# Shaping a minibinder for PTS lactose/cellobiose transporter subunit IIA

The target is bacterial PTS lactose/cellobiose transporter subunit IIA.

Target sequence: MFADEELVMELLVNAGQARSDAMEAIRCAGQKDWQGATQLMASSESACLQAHKIQTALISQDEGCGKIKVNLILIHAQDHLMNAILCQDLAREIISLRKELHA

Starting binder: SKIAVLLAKMKDAAISPKPPEEIKEIKKMVKGFSDEDIIEALEAYKRILKKNDLTPNYFEKVVKVAEAVFEDYAGNPKVKKILEEIAQ

Folding the sequences together gives this model.
């Protein structure tokens, strides 16, 4: 496996964790486990930051002029990162709603 | 590479709403792999997972996929050792 492929896999791992932890934070909020929800959202945000660092490194290597090879696996990893960000936005709203319902 | 494709499919299965169906398709793909390819894929998977601080929630999912996909290959001592290291 090539080194650039390994970096793209790391992007995909962090995107997967960001999404999975945001979804689990929603479940914690449904069980009134607010501390668990907060901790999982924090880990989701940390994984998203790691994915962003990898994306920034790829943009730097590309120099905005196509120096890196773009393939469908890279596009797939970017799709998962964007989905994870959307999931985080929705999870924050759902957790906030659940807190208001139990206030 | 075919290893990158395999790892991407394993990651997708970890967050899938239907993990058993995704794992079944990955198992078909792995049947075409040599033992050397399987070992390279598992070492790469381990390296990527251990490099990052995974939560118990996500860690459990990614470990379960590796265990399920490669369960029929655990008779090979190298494969078994790498799977055990991944689960730690």
């Amino acid at each position: 496996m090539f080194a650039d492929e390994e970096l793209v896999m790391e992007l995909l791992v962090n995107a997967g964790q960001a999404r999975s932890d945001a979804m689990e934070a929603i479940r914690c909020a449904g069980q009134k486990d607010w501390q668990g929800a907060t901790q999982l959202m924090a880990s989701s945000e940390s994984a998203c930051l790691q994915a962003h660092k990898i994306q920034t490194a790829l943009i730097s290597q590309d120099e905005g002029c196509g120096k890196i090879k773009v393939n469908l696996i890279l596009i797939h990893a970017q799709d998962h990162l964007m989905n994870a960000i959307l999931c985080q936005d929705l999870a924050r709203e759902i957790i906030s709603l659940r807190k208001e319902l139990h206030a | 590479s075919k290893i990158a494709v395999l790892l991407a499919k394993m990651k997708d299965a970890a967050i899938s709403p239907k993990p058993p169906e995704e794992i079944k398709e990955i198992k078909k793909m792995v049947k075409g792999f040599s033992d050397e390819d399987i070992i390279e894929a598992l070492e790469a998977y381990k390296r990527i997972l251990k490099k990052n601080d995974l939560t118990p929630n996500y860690f459990e999912k990614v470990v379960k996929v590796a265990e399920a996909v490669f369960e029929d290959y655990a008779g090979n001592p190298k494969v078994k050792k790498i799977l055990e290291e991944i689960a730690q």

All structures and binding outcomes here come from computed models, not measurements.

## 1. Position 1

Does mutating the binder's serine 1 to alanine give a candidate at least as good as the parent, the best design so far?

Prediction: No, it falls short. Ser1 hydrogen bonds to target Glu5 through both side chain and backbone. Alanine has no hydroxyl and only grazes Glu5, which may explain the drop.

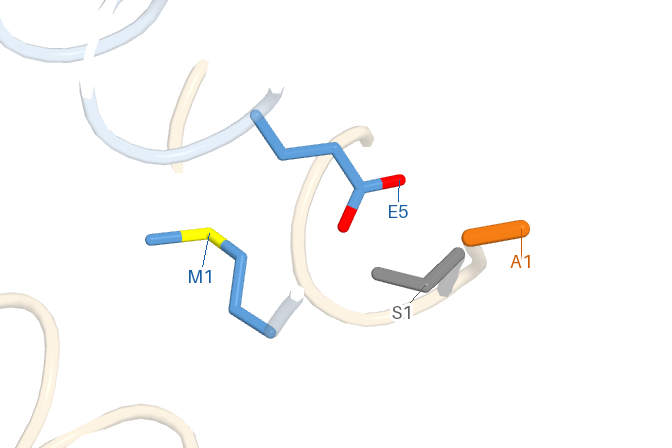
Serine 1 to alanine near target Met1 and Glu5, with the old side chain gray, the new one orange and target residues blue. The close-ups each come from a single predicted structure, whose polar contacts are dashed; a bond that most other predictions lack is treated as absent in the text.

## 2. Positions 12 and 47

Do aspartate 12 to asparagine and arginine 47 to lysine help or damage the interface?

Prediction: Binding likely suffers badly, and no reliable complex emerges. In the parent, Asp12 hydrogen bonds to target His76 and His80, while Arg47 forms a salt bridge with target Glu6. Removing the first charge or reshaping the second could be responsible.

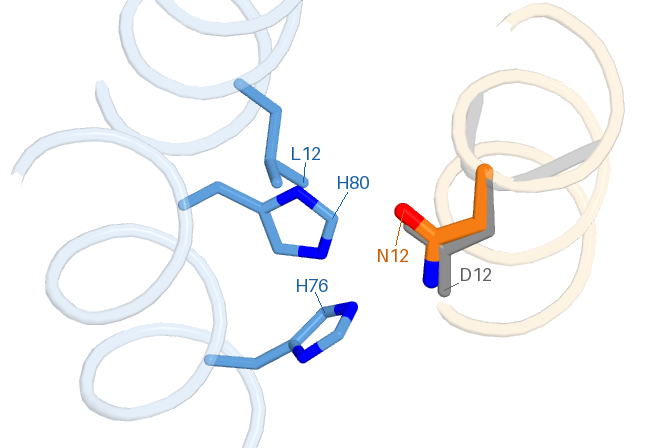
Aspartate 12 to asparagine, with target Leu12, His76 and His80.

## 3. Positions 8 and 40

How do alanine 8 to methionine and glutamate 40 to tryptophan change affinity?

Prediction: They probably leave it unchanged, so the parent stays. Ala8 touches only target Met9, whereas methionine also reaches Leu12, Ile73 and His76. Tryptophan gives up Glu40's hydrogen bond to the target's Met1 backbone. A gain and a loss may be cancelling.

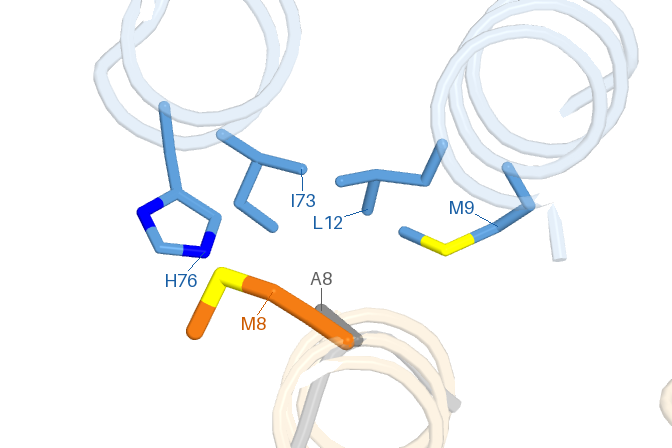
Alanine 8 to methionine, with target Met9, Leu12, Ile73 and His76.

## 4. Positions 8, 48, 55 and 68

After alanine 8 to methionine, isoleucine 48 to valine, threonine 55 to serine and alanine 68 to glycine, how well does the binder bind?

Prediction: Probably better than before, and this candidate becomes the parent. Met8 trades target Met9 for Leu12, Ile73 and His76. The smaller Val48 loses target Glu6 but still rests against Met9, Glu10 and Val13. Ser55 preserves the hydrogen bonds to target Gln17 and Asp21, and position 68 makes no lasting contact. Methionine's reach into a largely hydrophobic patch is a plausible contributor, but the four mutations share the credit.

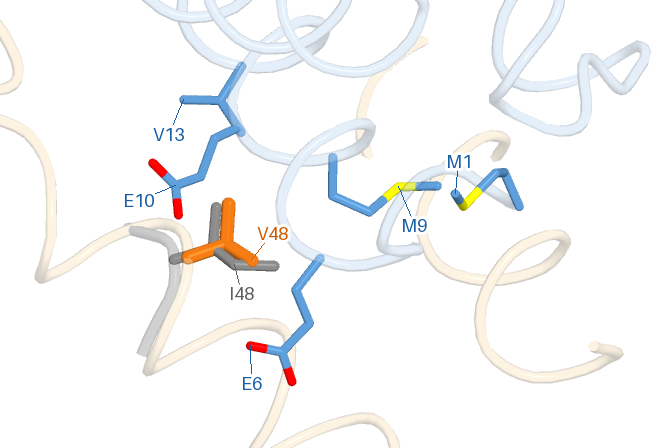
Isoleucine 48 to valine, with target Met1, Glu6, Met9, Glu10 and Val13.

## 5. Position 1

How would serine 1 to asparagine change engagement with the target?

Prediction: It weakens engagement. Asparagine keeps a side-chain hydrogen bond to target Glu5 but loses the backbone one, and binder Ala4 slips off Glu5 too. As with alanine, the chain's tip seems to sit less well than it does with serine.

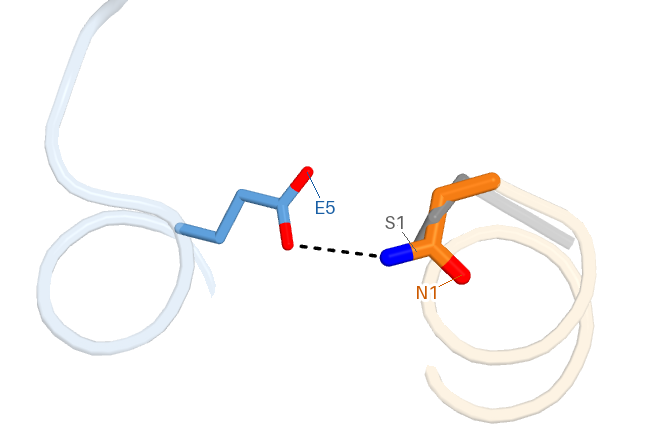
Serine 1 to asparagine, with target Glu5.

## 6. Positions 11 and 73

Would lysine 11 to proline and tyrosine 73 to lysine strengthen the binder's grip?

Prediction: Yes, they strengthen binding, and both carry forward. Proline lies against target Leu12 and Val13 as lysine did, perhaps suiting these greasy residues better because it is uncharged. Binder position 73 has no steady target contact. Elsewhere, binder Asn52 gains a hydrogen bond to target Glu10, while Ser1 loses its bonds to target Glu5. Neither mutation can be credited alone.

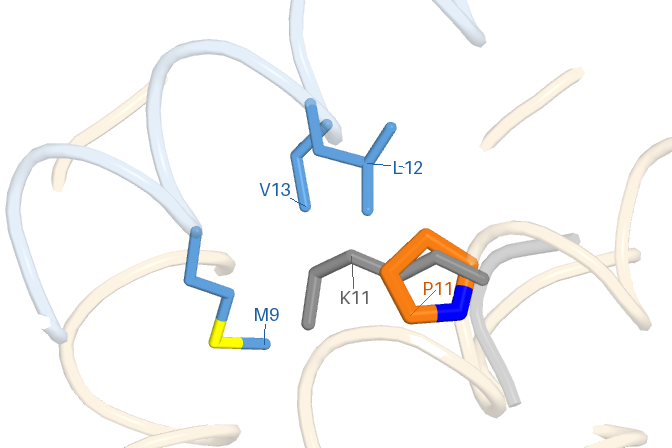
Lysine 11 to proline, with target Met9, Leu12 and Val13.

## 7. Position 15

Does isoleucine 15 to valine meet the bar set by the parent?

Prediction: Yes, it matches the parent, though without replacing it. The shorter valine keeps contact with target Gly16 and loses Arg19, suggesting that the Arg19 contact contributes little.

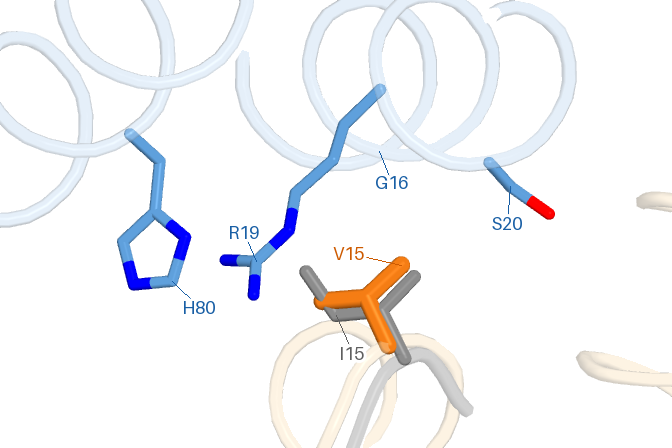
Isoleucine 15 to valine, with target Gly16, Arg19, Ser20 and His80.

## 8. Position 58

Does tyrosine 58 to proline benefit or harm the interface?

Prediction: Binding likely suffers greatly. Tyr58 covers target Val13, Gly16 and Gln17 and hydrogen bonds to the Val13 backbone. Proline touches only Gln17, and binder residues 48, 49 and 55 also lose contacts. Removing the ring probably leaves a gap, and proline may distort the binder's fourth helix.

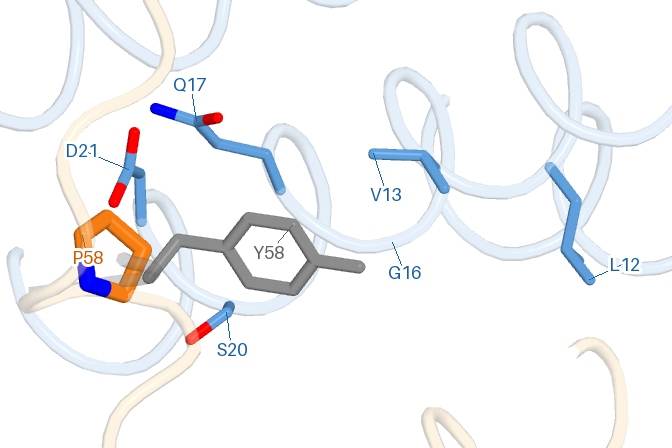
Tyrosine 58 to proline, with target Leu12, Val13, Gly16, Gln17, Ser20 and Asp21.

## 9. Positions 8, 11, 64 and 87

What do methionine 8 to alanine, proline 11 to phenylalanine, lysine 64 to glutamate and alanine 87 to lysine do to affinity?

Prediction: They probably lower it. Ala8 abandons target Ile73 and His76 and only brushes Met9 and Leu12. Phe11 adds target Met9 to proline's contacts, while positions 64 and 87 have no steady partners. Lost methionine packing or crowding by the ring could explain the decline, but neither is tested separately.

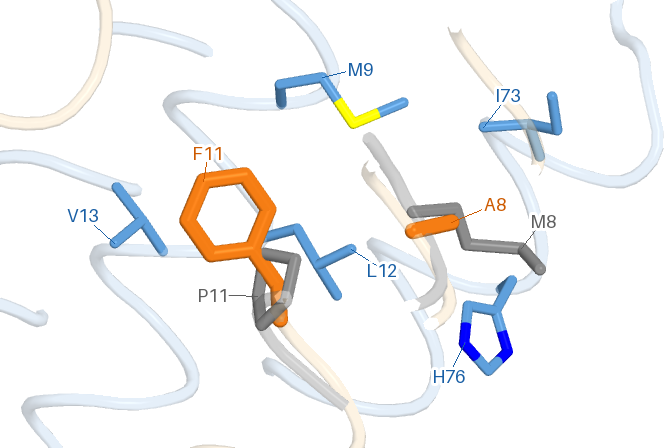
Proline 11 to phenylalanine and methionine 8 to alanine, with target Met9, Leu12, Val13, Ile73 and His76.

## 10. Positions 5, 44, 48 and 61

How well does the binder bind after valine 5 to phenylalanine, alanine 44 to isoleucine, valine 48 to lysine and lysine 61 to threonine?

Prediction: Probably far less well, with no dependable bound arrangement. Lysine brings a charge where Val48 meets target Met9 and Val13, and threonine may be too short to keep Lys61's hydrogen bond to target Ser20. Positions 5 and 44, previously at the edge of contact, both gain bulk. Any of these could contribute.

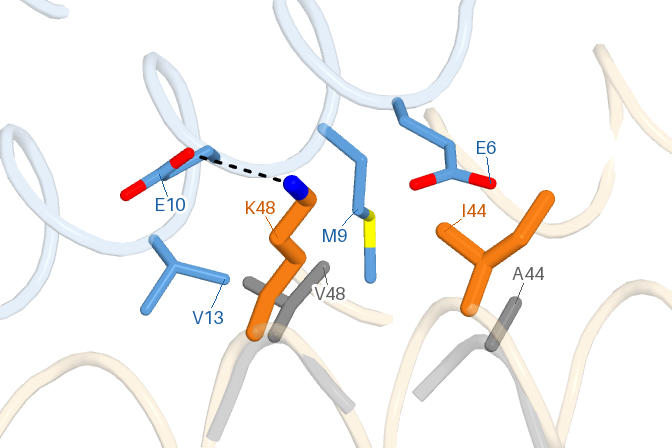
Valine 48 to lysine and alanine 44 to isoleucine, with target Glu6, Met9, Glu10 and Val13.

## 11. Position 52

How would asparagine 52 to leucine affect engagement?

Prediction: It weakens engagement. From its loop, Asn52 hydrogen bonds to target Glu10 and Asn14. The similarly sized leucine touches both, plus Val13, but cannot make those bonds. This spot appears to value polar pairing over extra packing.

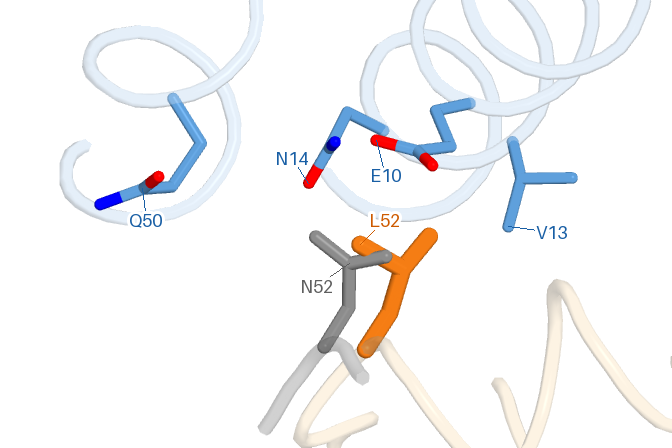
Asparagine 52 to leucine, with target Glu10, Val13, Asn14 and Gln50.

## 12. Position 11

Would proline 11 to isoleucine tighten the grip?

Prediction: Yes, it strengthens binding, giving a new parent. Isoleucine keeps target Leu12 and Val13 and adds Met9. Binder Ser1 regains its bonds to target Glu5, although binder Asp12 loses its bond to target His80. Phenylalanine reached the same hydrophobic trio in a weaker candidate, so contact alone is no guarantee. Isoleucine may fit more neatly, and it restores a backbone hydrogen bond donor to the first helix.

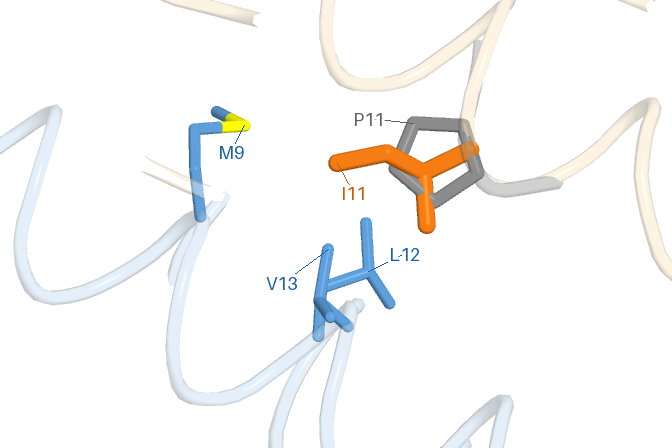
Proline 11 to isoleucine, with target Met9, Leu12 and Val13.

## 13. Position 3

Is a candidate with isoleucine 3 to leucine at least as good as the parent?

Prediction: Yes, it is about level, and the parent stays. Ile3 rests on target Met1, which leucine scarcely reaches, and binder Ala4 loses that contact too. Packing at this end of the target seems forgiving.

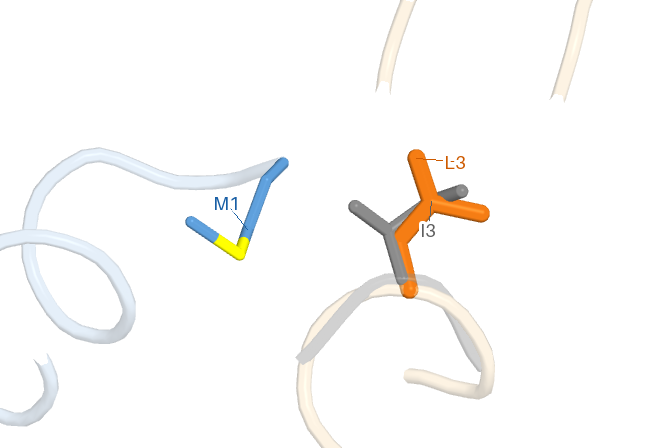
Isoleucine 3 to leucine, with target Met1.

## 14. Position 15

Does isoleucine 15 to tyrosine help or hurt the interface?

Prediction: Binding likely suffers. Tyrosine keeps target Gly16, adds Arg19 and His80, and hydrogen bonds to His80. However, binder Tyr58 loses its bond to the target's Val13 backbone. Since the smaller valine is tolerated, a bulky ring here may disturb the neighboring fit.

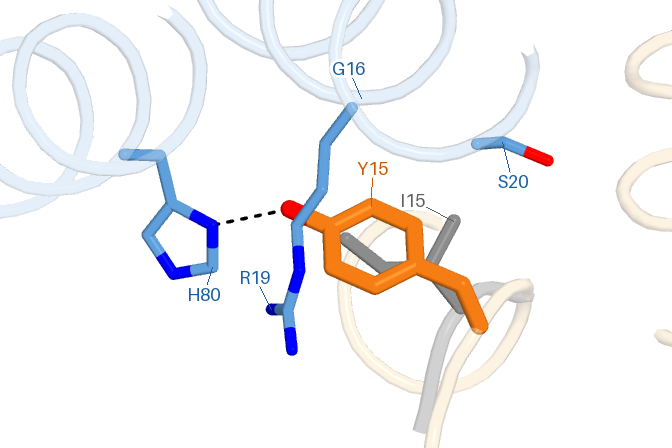
Isoleucine 15 to tyrosine, with target Gly16, Arg19, Ser20 and His80.

## 15. Position 57

How does asparagine 57 to glutamine change affinity?

Prediction: It probably leaves it unchanged, and Asn57 stays. The longer amide loses the hydrogen bond to the target's Ser20 backbone, but still bonds to the Ser20 and Asp21 side chains and touches Glu24. Either amide seems to suit this polar patch.

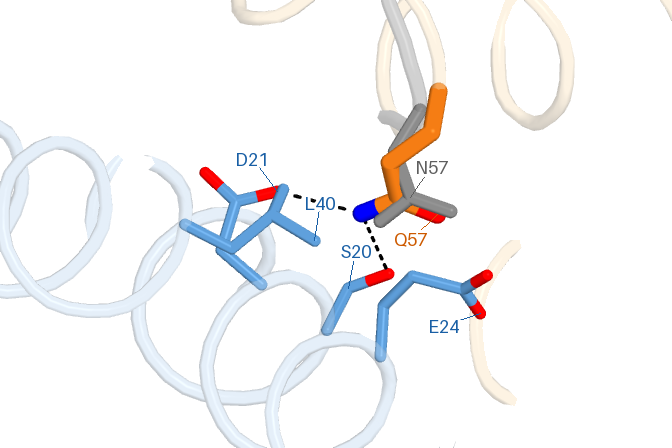
Asparagine 57 to glutamine, with target Ser20, Asp21, Glu24 and Leu40.

## 16. Position 5

After valine 5 to tyrosine, how well does the binder bind?

Prediction: Probably about as well as before, so the parent is retained. Both side chains only skim target Ile73, and the larger ring finds no new partner.

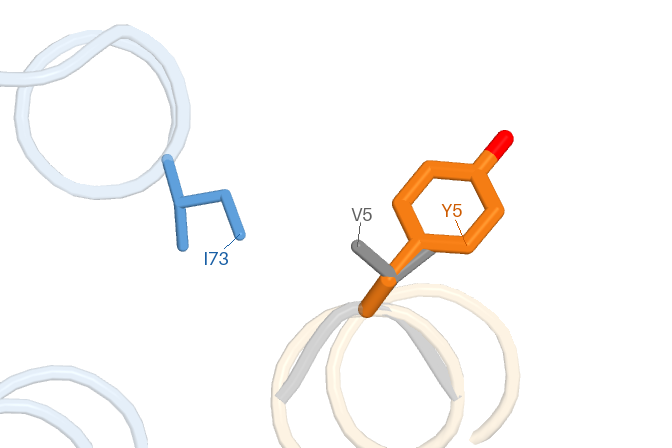
Valine 5 to tyrosine, with target Ile73.

## What this target wants from a binder

Candidate 12 is the best overall, predicted to bind far better than the starting design. It carries Met8, Ile11, Val48, Ser55, Gly68 and Lys73.

Final binder: SKIAVLLMKMIDAAISPKPPEEIKEIKKMVKGFSDEDIIEALEAYKRVLKKNDLSPNYFEKVVKVAEGVFEDKAGNPKVKKILEEIAQ

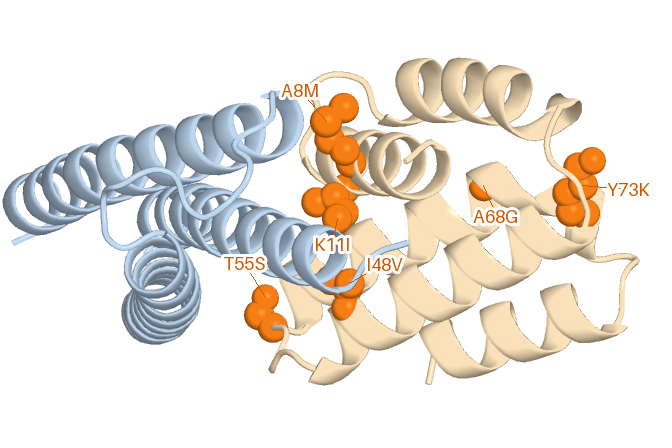
The final complex, with the target pale blue, the binder pale orange and side chains that differ from the start as orange spheres.

The predictions favor hydrophobic cover for target Met9, Leu12, Val13 and Ile73, supplied by binder Met8, Ile11 and Val48. Ile11 has the clearest support, since the other two improve the design only within a group. Beside them, the models favor Tyr58 across target Val13, Gly16 and Gln17, and a modest branched side chain at binder position 15.

Around this core, they favor polar partners: binder Ser1 for target Glu5, Asn52 for Glu10 and Asn14, and either amide at 57 for Ser20 and Asp21. Binder Asp12, facing target His76, and Arg47, facing target Glu6, are safest kept, because changing both together is predicted to be very costly.

The predictions argue against proline at binder position 58, tyrosine at 15, leucine at 52, and alanine or asparagine at 1. Lysine at 48 is suspect, though never tested alone. Positions 3 and 5 tolerate leucine and tyrosine respectively, with no expected gain.